# Mutating a minibinder against a sigma factor region 4 domain

The target is the RNA polymerase sigma factor 70 region 4 type 2 domain-containing protein from Ligilactobacillus acidipiscis.

Target sequence: MNSFKENKKFLMQYRITQKKIDELEEELSKLDDQTHVQSQKLTGMPSSESLNDYDTLIVHKTSVQDEINRLSIIARKQFKTVLEVILKLNNKDYRDILELYFLYRLTLDDIALKINMSCRNVERLYSQAVKSCR

Starting binder: QEEEREREAREMRRAIRRARRQIRRQLQNAREQMRDVIRREDAPSEDGGEASEASDREFVRKLRRVRRAFKRVIRELKRAREEQERASR

The predicted pose of the binder on its target:
């Protein structure tokens, strides 16, 4: 029998990776904006400083994209692994709560509203569901 | 006045039921979409490296869209709940 802490750590894996991807996607968006502005400085007769600045942004943007790609491979595998464990649970409420929380990243309050239960009851079911994994 | 309150309460209950059905349907659709994406990725690929990266990025984008759809419906439910609570004062 696995501890609650061990099961929760396993279930959290996708959520942690996806949060990192979200943060990198925001950074990439900022770099795209900076690259667009810097490319406008290259019209006409660009300076060597403008060319270096542009190259630096492109290298950084490429590095961020590469990390997103690497984490996306991990995230898909983690999502599948977590989903398979969740779907083995015999209780529909357990499956719904864990899927909504760990894979779709809703709050327990949001889930309580969806299921039409008190937050206390959803917290109780959440704890029972985590313990029941595997 | 009581009739108006009862009508508003019925409309609120209907709105909440519609929102819950929408969330359930979107959850089912998300499960189907993710199973389809995963199934396609398990098929043999002659150009595995580049195709795998593109498929993984597509998975992340689809899941982000699903999550945004859930969040929108949840916001509608929260607004409906707050209106119900204000009306019952």
């Amino acid at each position: 029998m696995n501890s609650f802490k061990e099961n929760k750590k396993f279930l959290m894996q996708y959520r942690i990776t996806q949060k990192k991807i979200d943060e990198l996607e925001e950074e990439l968006s900022k770099l795209d904006d900076q690259t667009h502005v810097q490319s406008q400085k290259l019209t006409g007769m660009p300076s060597s400083e403008s060319l270096n600045d542009y190259d630096t942004l492109i290298v950084h943007k490429t590095s961020v994209q590469d990390e997103i790609n690497r984490l996306s491979i991990i995230a898909r595998k983690q999502f599948k692994t977590v989903l398979e464990v969740i779907l083995k649970l015999n209780n529909k409420d357990y499956r719904d709560i864990l899927e909504l929380y760990f894979l779709y990243r809703l709050t327990l309050d949001d889930i309580a509203l969806k299921i039409n239960m008190s937050c206390r009851n959803v917290e109780r079911l959440y704890s029972q569901a985590v313990k029941s994994c595997r | 006045q009581e009739e108006e309150r009862e009508r508003e309460a019925r409309e609120m209950r209907r709105a909440i039921r519609r929102a819950r059905r929408q969330i359930r349907r979107q959850l089912q659709n998300a499960r189907e979409q993710m199973r389809d994406v995963i199934r396609r990725e398990d098929a043999p690929s002659e150009d595995g490296g580049e195709a795998s990266e593109a498929s993984d990025r597509e998975f992340v984008r689809k899941l982000r869209r699903v999550r945004r759809a859930f969040k929108r419906v949840i916001r509608e439910l929260k607004r409906a709940r707050e209106e119900q609570e204000r009306a019952s004062r």

All structures and binding outcomes here are computed predictions, with no affinity measurements behind them.

## Step 1: Glu41Ala

The binder's Glu41, in the loop between its helices, rests against target Arg76. Would Glu41Ala strengthen the predicted grip?

Result: No, predicted binding stays roughly where it was. Alanine still touches Arg76, which suggests the acidic side chain is dispensable, although a few contacts elsewhere lapse. The starting design remains the current lead.

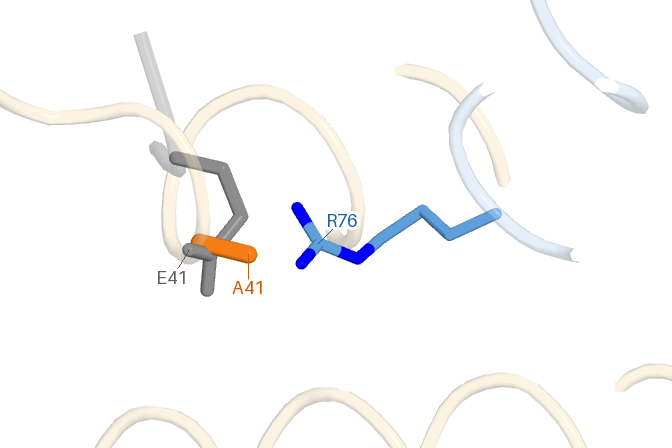
Glu41Ala beside target Arg76, with the old side chain in gray, the new one in orange and target residues in blue. Dashes in these pictures mark polar contacts in a single prediction; the text follows the consensus of the predictions, so the two can differ.

## Step 2: Met34Leu

Met34, on the binder's first helix, lies against target Phe79. Which is predicted to bind more tightly, the Met34Leu variant or the current lead?

Result: The variant, which becomes the current lead. Leucine keeps Phe79 and also reaches target Tyr104, so its branched, nonpolar end probably fits better between these aromatic rings. Other contacts rearrange too, with binder Phe70 now meeting target Leu100.

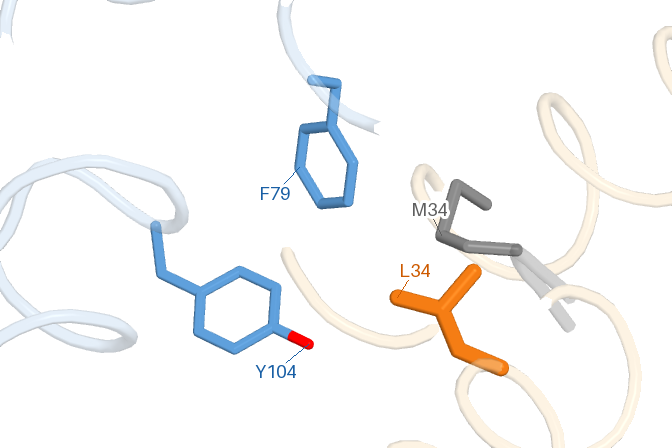
Met34Leu with target Phe79 and Tyr104.

## Step 3: Arg24Gln

Arg24, on the binder's first helix, has no steady contact in the current lead. How would you describe the predicted impact of Arg24Gln on binding?

Result: Positive, most likely, and the mutation is carried forward. Glutamine only grazes target Lys114, while binder Val73 gains a contact with that lysine. In the starting design, Arg24 lay near target Lys92 and Lys114, so a neutral side chain may relieve repulsion between positive charges.

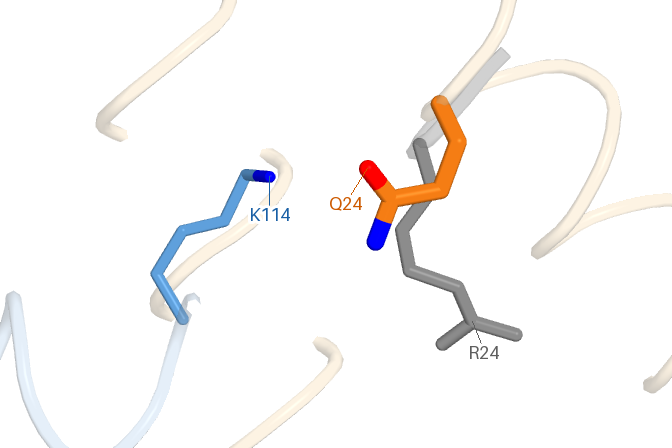
Arg24Gln near target Lys114.

## Step 4: Ile38Val

Ile38, on the binder's first helix, sits against target Phe79 and Lys80. Could Ile38Val boost the predicted affinity?

Result: No, it likely stays level, and the lead is unchanged. Valine keeps both contacts and adds target Leu83, while binder Glu41 replaces Asp42 as the salt-bridge partner of Lys80. Either branched, nonpolar side chain seems adequate here.

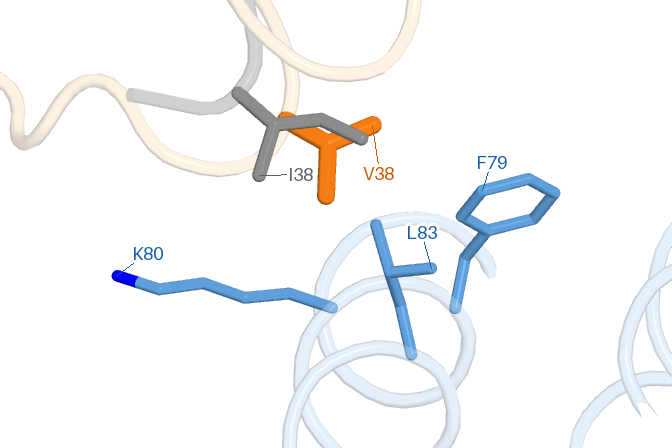
Ile38Val with target Phe79, Lys80 and Leu83.

## Step 5: Arg67Val

Arg67, on the binder's second helix, lies close to the like-charged target Arg105. Would Arg67Val tighten the modelled hold on the target?

Result: No, predicted binding is about the same, so Arg67 stays. Valine just brushes target Tyr104, and binder Phe70 and Ile74 pick up target Lys114. Removing the positive charge brings no clear benefit, perhaps because the long side chain also offers something that valine cannot.

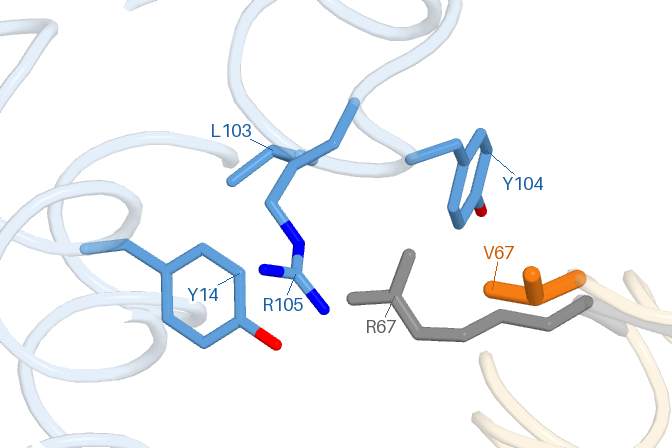
Arg67Val with target Tyr14, Leu103, Tyr104 and Arg105.

## Step 6: Arg67His

The same binder arginine, beside target Arg105, now becomes histidine. Is the Arg67His variant or the current lead the tighter predicted binder?

Result: The current lead, by a wide margin. Histidine hydrogen-bonds to the backbone of target Tyr104 and leans on Arg105, but the binder shifts, and its Val73 and Leu77 lose target Lys114. Since valine is tolerated, the likely problem is accommodating the ring rather than losing the charge.

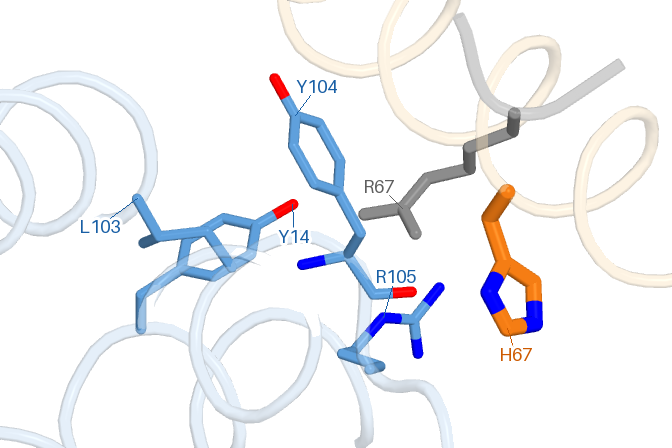
Arg67His with target Tyr14, Leu103, Tyr104 and Arg105.

## Step 7: Ile74Val

Ile74, on the binder's second helix, presses against target Asp110. What effect would you expect Ile74Val to have on binding?

Result: A strongly negative one in the prediction, so Ile74 stays. Valine still touches Asp110, and the contacts do not explain the drop. Isoleucine's extra carbon may fill space that matters.

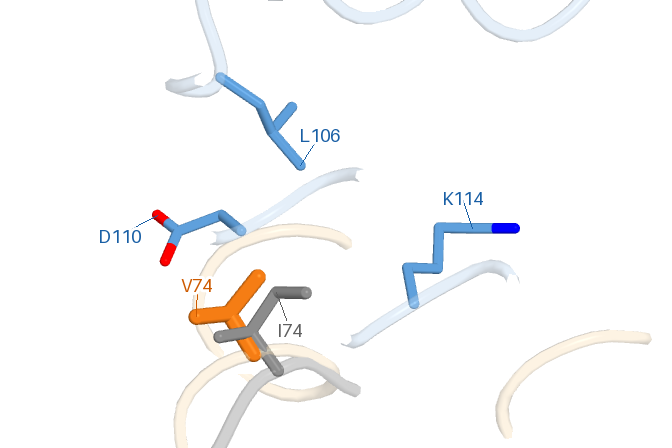
Ile74Val with target Leu106, Asp110 and Lys114.

## Step 8: Leu77Phe

Leu77, further along the binder's second helix, nestles against target Leu113 and Lys114. Could Leu77Phe raise the computed affinity?

Result: No, it likely reduces binding sharply and is set aside. Phenylalanine keeps Leu113 but loses Lys114, as does binder Val73. The larger, rigid ring probably fits poorly where leucine can meet both target side chains.

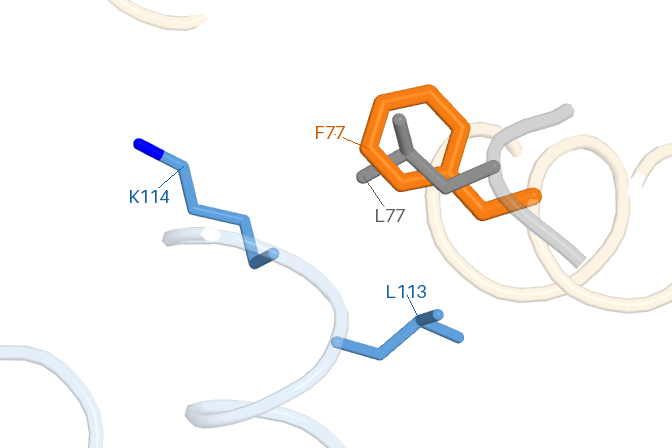
Leu77Phe with target Leu113 and Lys114.

## Step 9: Leu77Glu

The binder's Leu77, which contacts target Leu113 and Lys114, now becomes an acid. Would Leu77Glu strengthen the predicted grip?

Result: No, the predicted grip is much weaker, and Leu77 stays. Glutamate scarcely reaches Leu113 and forms no salt bridge with Lys114. Together with the phenylalanine variant, this suggests a need for both nonpolar character and a leucine-like shape.

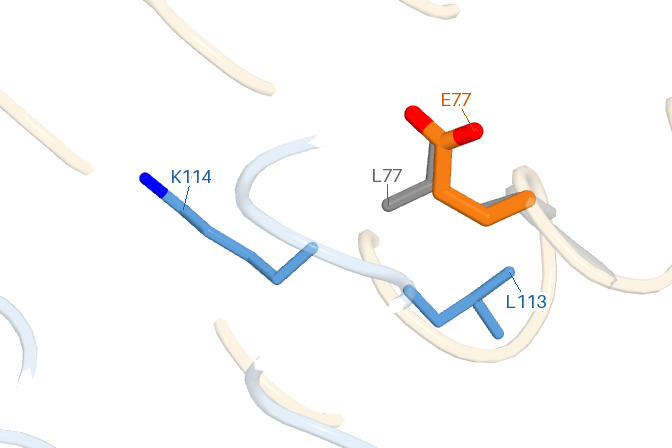
Leu77Glu with target Leu113 and Lys114.

## Step 10: Leu34Val

The binder's Leu34 touches both Phe79 and Tyr104 of the target. Compare Leu34Val with the current lead: which is expected to bind more tightly?

Result: The current lead. Valine retains Phe79 but appears too short to reach Tyr104, and new salt bridges elsewhere do not make up the difference. Of the residues tried here, only leucine touches both rings, which may be why it fares best.

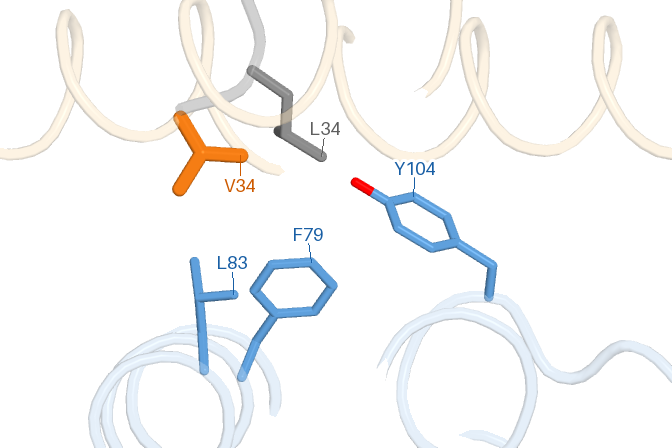
Leu34Val with target Phe79, Leu83 and Tyr104.

## Step 11: Phe59Arg

Phe59, on the binder's second helix, lies against target Arg76 and Phe79. How would you describe the predicted impact of Phe59Arg?

Result: Most likely very negative, so Phe59 stays. The new arginine still touches Arg76 but loses Phe79, the binder shifts, and its Leu63 parts from target Tyr104. An aromatic ring suits both an arginine and another ring, whereas the replacement probably introduces charge repulsion.

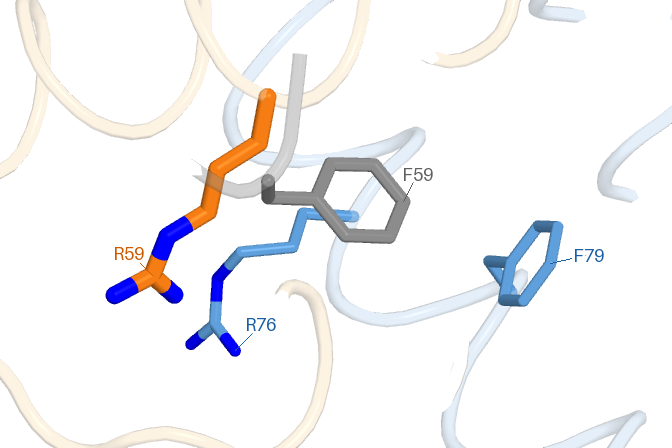
Phe59Arg with target Arg76 and Phe79.

## Step 12: Asp56Thr

Asp56, on the binder's second helix, lies against target Arg76 and forms a salt bridge with it. Could Asp56Thr boost the predicted affinity?

Result: Yes, it likely does, and this variant becomes the current lead. Threonine hydrogen-bonds to Arg76 and also contacts target Ser72 and Ile73, while binder Arg64 gains a salt bridge with target Glu25. A hydroxyl paired with a methyl group may suit this partly polar, partly nonpolar patch better than a charge does.

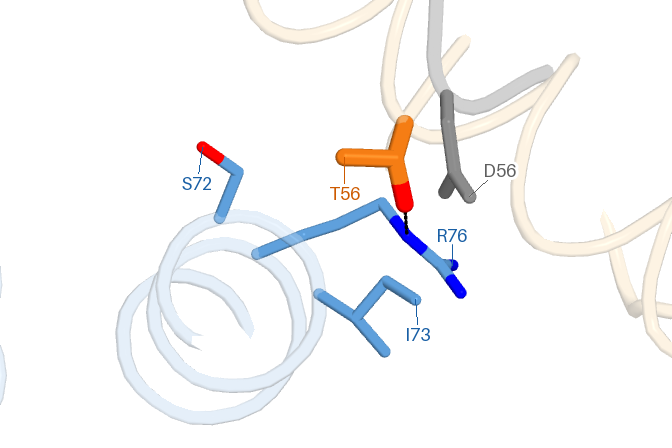
Asp56Thr with target Ser72, Ile73 and Arg76.

## Step 13: Leu27His

Leu27, on the binder's first helix, makes only glancing contact with target Lys114. Would Leu27His improve the modelled hold?

Result: No, predicted binding weakens, and Leu27 stays. Histidine touches Lys114 just as lightly, and binder Phe70 takes over from Val73 against that lysine. These small changes give no clear explanation, though a polar ring might disturb packing between the binder's helices.

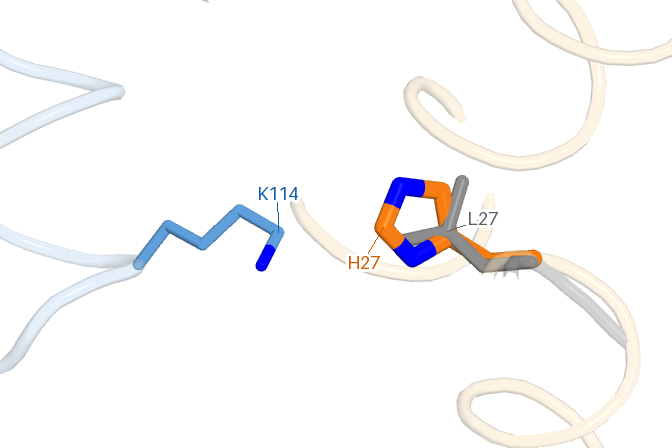
Leu27His near target Lys114.

## Step 14: Phe70Met

Phe70, on the binder's second helix, sits among target Leu100, Tyr104 and Leu106. Which has the stronger predicted binding, Phe70Met or the current lead?

Result: Neither; they look equivalent, and Phe70 stays. Methionine keeps those partners and adds target Lys114, which binder Val73 loses. The patch seems to accept a large nonpolar side chain with or without a ring.

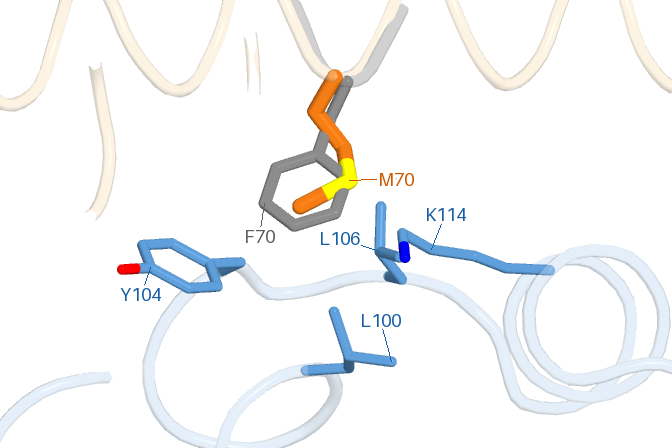
Phe70Met with target Leu100, Tyr104, Leu106 and Lys114.

## Step 15: Ser52Gln

Ser52, near the start of the binder's second helix, hydrogen-bonds to target Arg76. What impact on binding would you predict for Ser52Gln?

Result: Negligible, most likely, so the lead is unchanged. The longer glutamine hydrogen-bonds to target Lys77 instead and touches target Ile73. One polar contact apparently substitutes for the other.

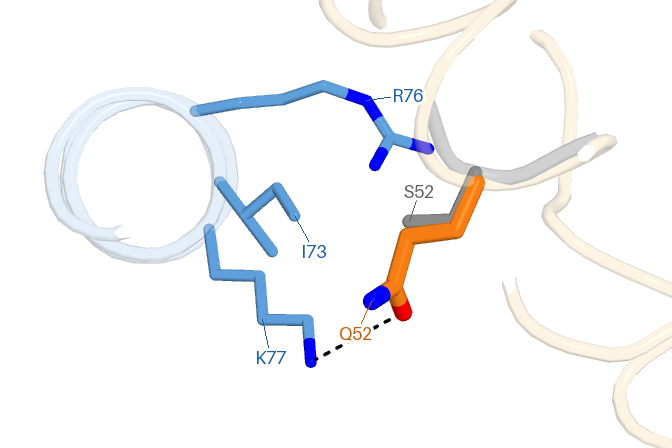
Ser52Gln with target Ile73, Arg76 and Lys77.

## Step 16: Lys78Arg

Lys78, on the binder's second helix, forms a salt bridge with target Asp110 and rests on target Leu113. Could Lys78Arg raise the computed affinity?

Result: No, it likely stays level, and Lys78 is retained. Arginine makes the same contacts, presumably because both residues carry a positive charge at the end of a long, flexible chain.

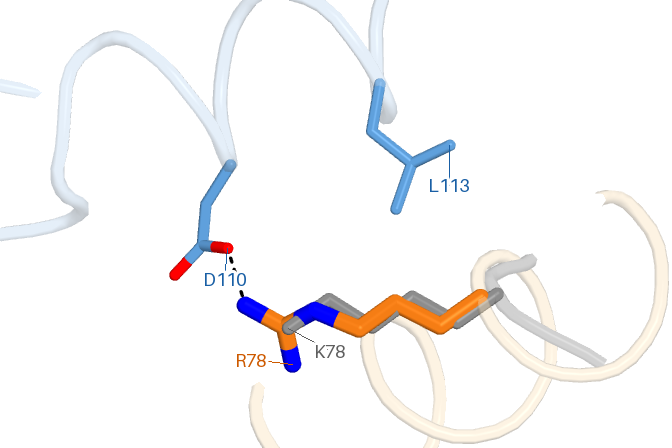
Lys78Arg with target Asp110 and Leu113.

## Step 17: Val66Arg

Val66, on the binder's second helix, abuts target Tyr104. Would Val66Arg strengthen the predicted grip?

Result: No, predicted binding weakens greatly, so Val66 stays. Arginine still meets Tyr104, but binder Val73 and Leu77 lose target Lys114, even as binder Arg20 and Arg31 gain contacts. A long, charged side chain probably crowds the nonpolar packing around the tyrosine.

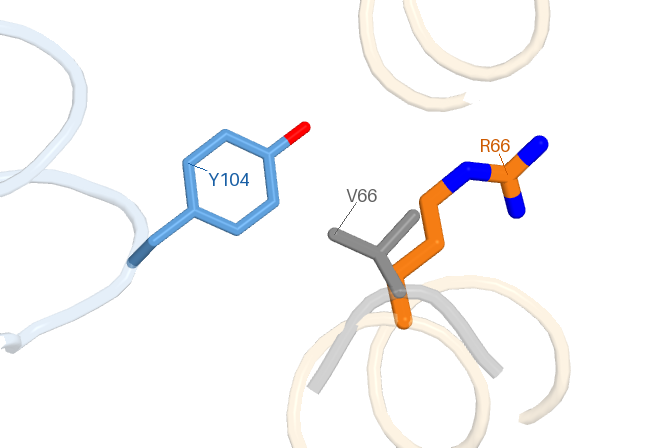
Val66Arg beside target Tyr104.

## Step 18: Arg64Tyr

Arg64, on the binder's second helix, forms a salt bridge with target Glu25. Is Arg64Tyr or the current lead expected to bind more tightly?

Result: Neither; the predictions look alike, and Arg64 stays. Tyrosine finds no lasting partner on the target, which suggests that the lost salt bridge contributes little.

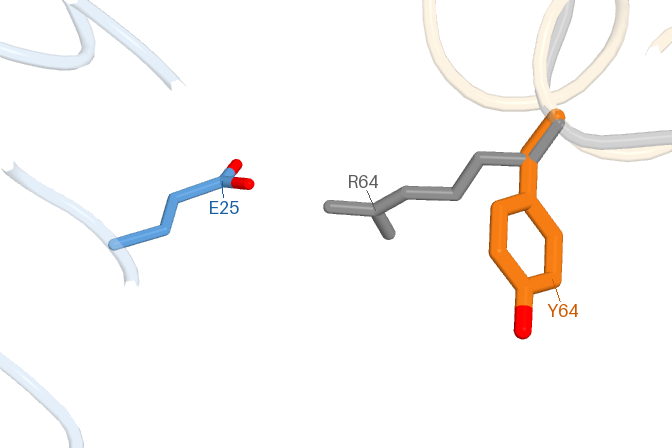
Arg64Tyr near target Glu25.

## The final design

The best design overall is Arg24Gln/Met34Leu/Asp56Thr. It is predicted to bind far better than the starting design, and its interface is modelled with confidence.

Final binder: QEEEREREAREMRRAIRRARRQIQRQLQNAREQLRDVIRREDAPSEDGGEASEASTREFVRKLRRVRRAFKRVIRELKRAREEQERASR

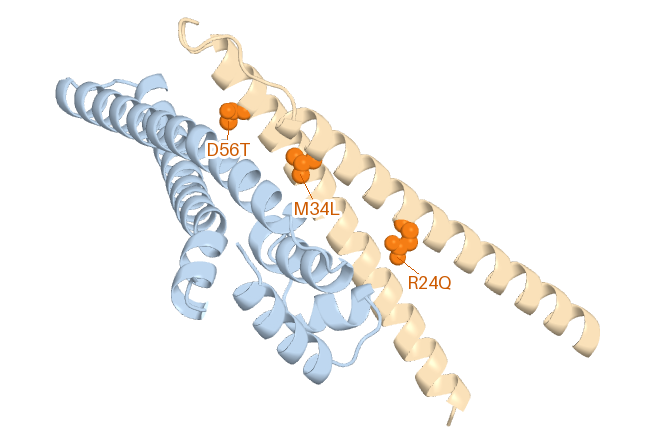
The final complex, with the target in pale blue, the binder in pale orange and the side chains that differ from the start as orange spheres.

## What this target wants from a binder

The predictions favor a well-fitted nonpolar core around target Phe79 and Tyr104. On the binder, that means leucine at 34 reaching both rings, phenylalanine at 59 against target Arg76 and Phe79, and compact valine at 66. Binder Leu63 also touches both rings but is not varied. Position 38 accepts isoleucine or valine, and 70 accepts phenylalanine or methionine.

Near target Asp110, Leu113 and Lys114, shape appears to matter closely. The predictions favor binder Ile74 and Leu77, with leucine over histidine at 27 and neutral glutamine over arginine at 24. Either lysine or arginine at 78 pairs with Asp110.

Beside target Arg76, threonine at binder position 56 is preferred to aspartate despite giving up a salt bridge. The substitutions tried at 41, 52 and 64 make little predicted difference.

The models argue against arginine at binder positions 59 and 66, histidine at 67, shortening 34 or 74 to valine, and phenylalanine or glutamate at 77.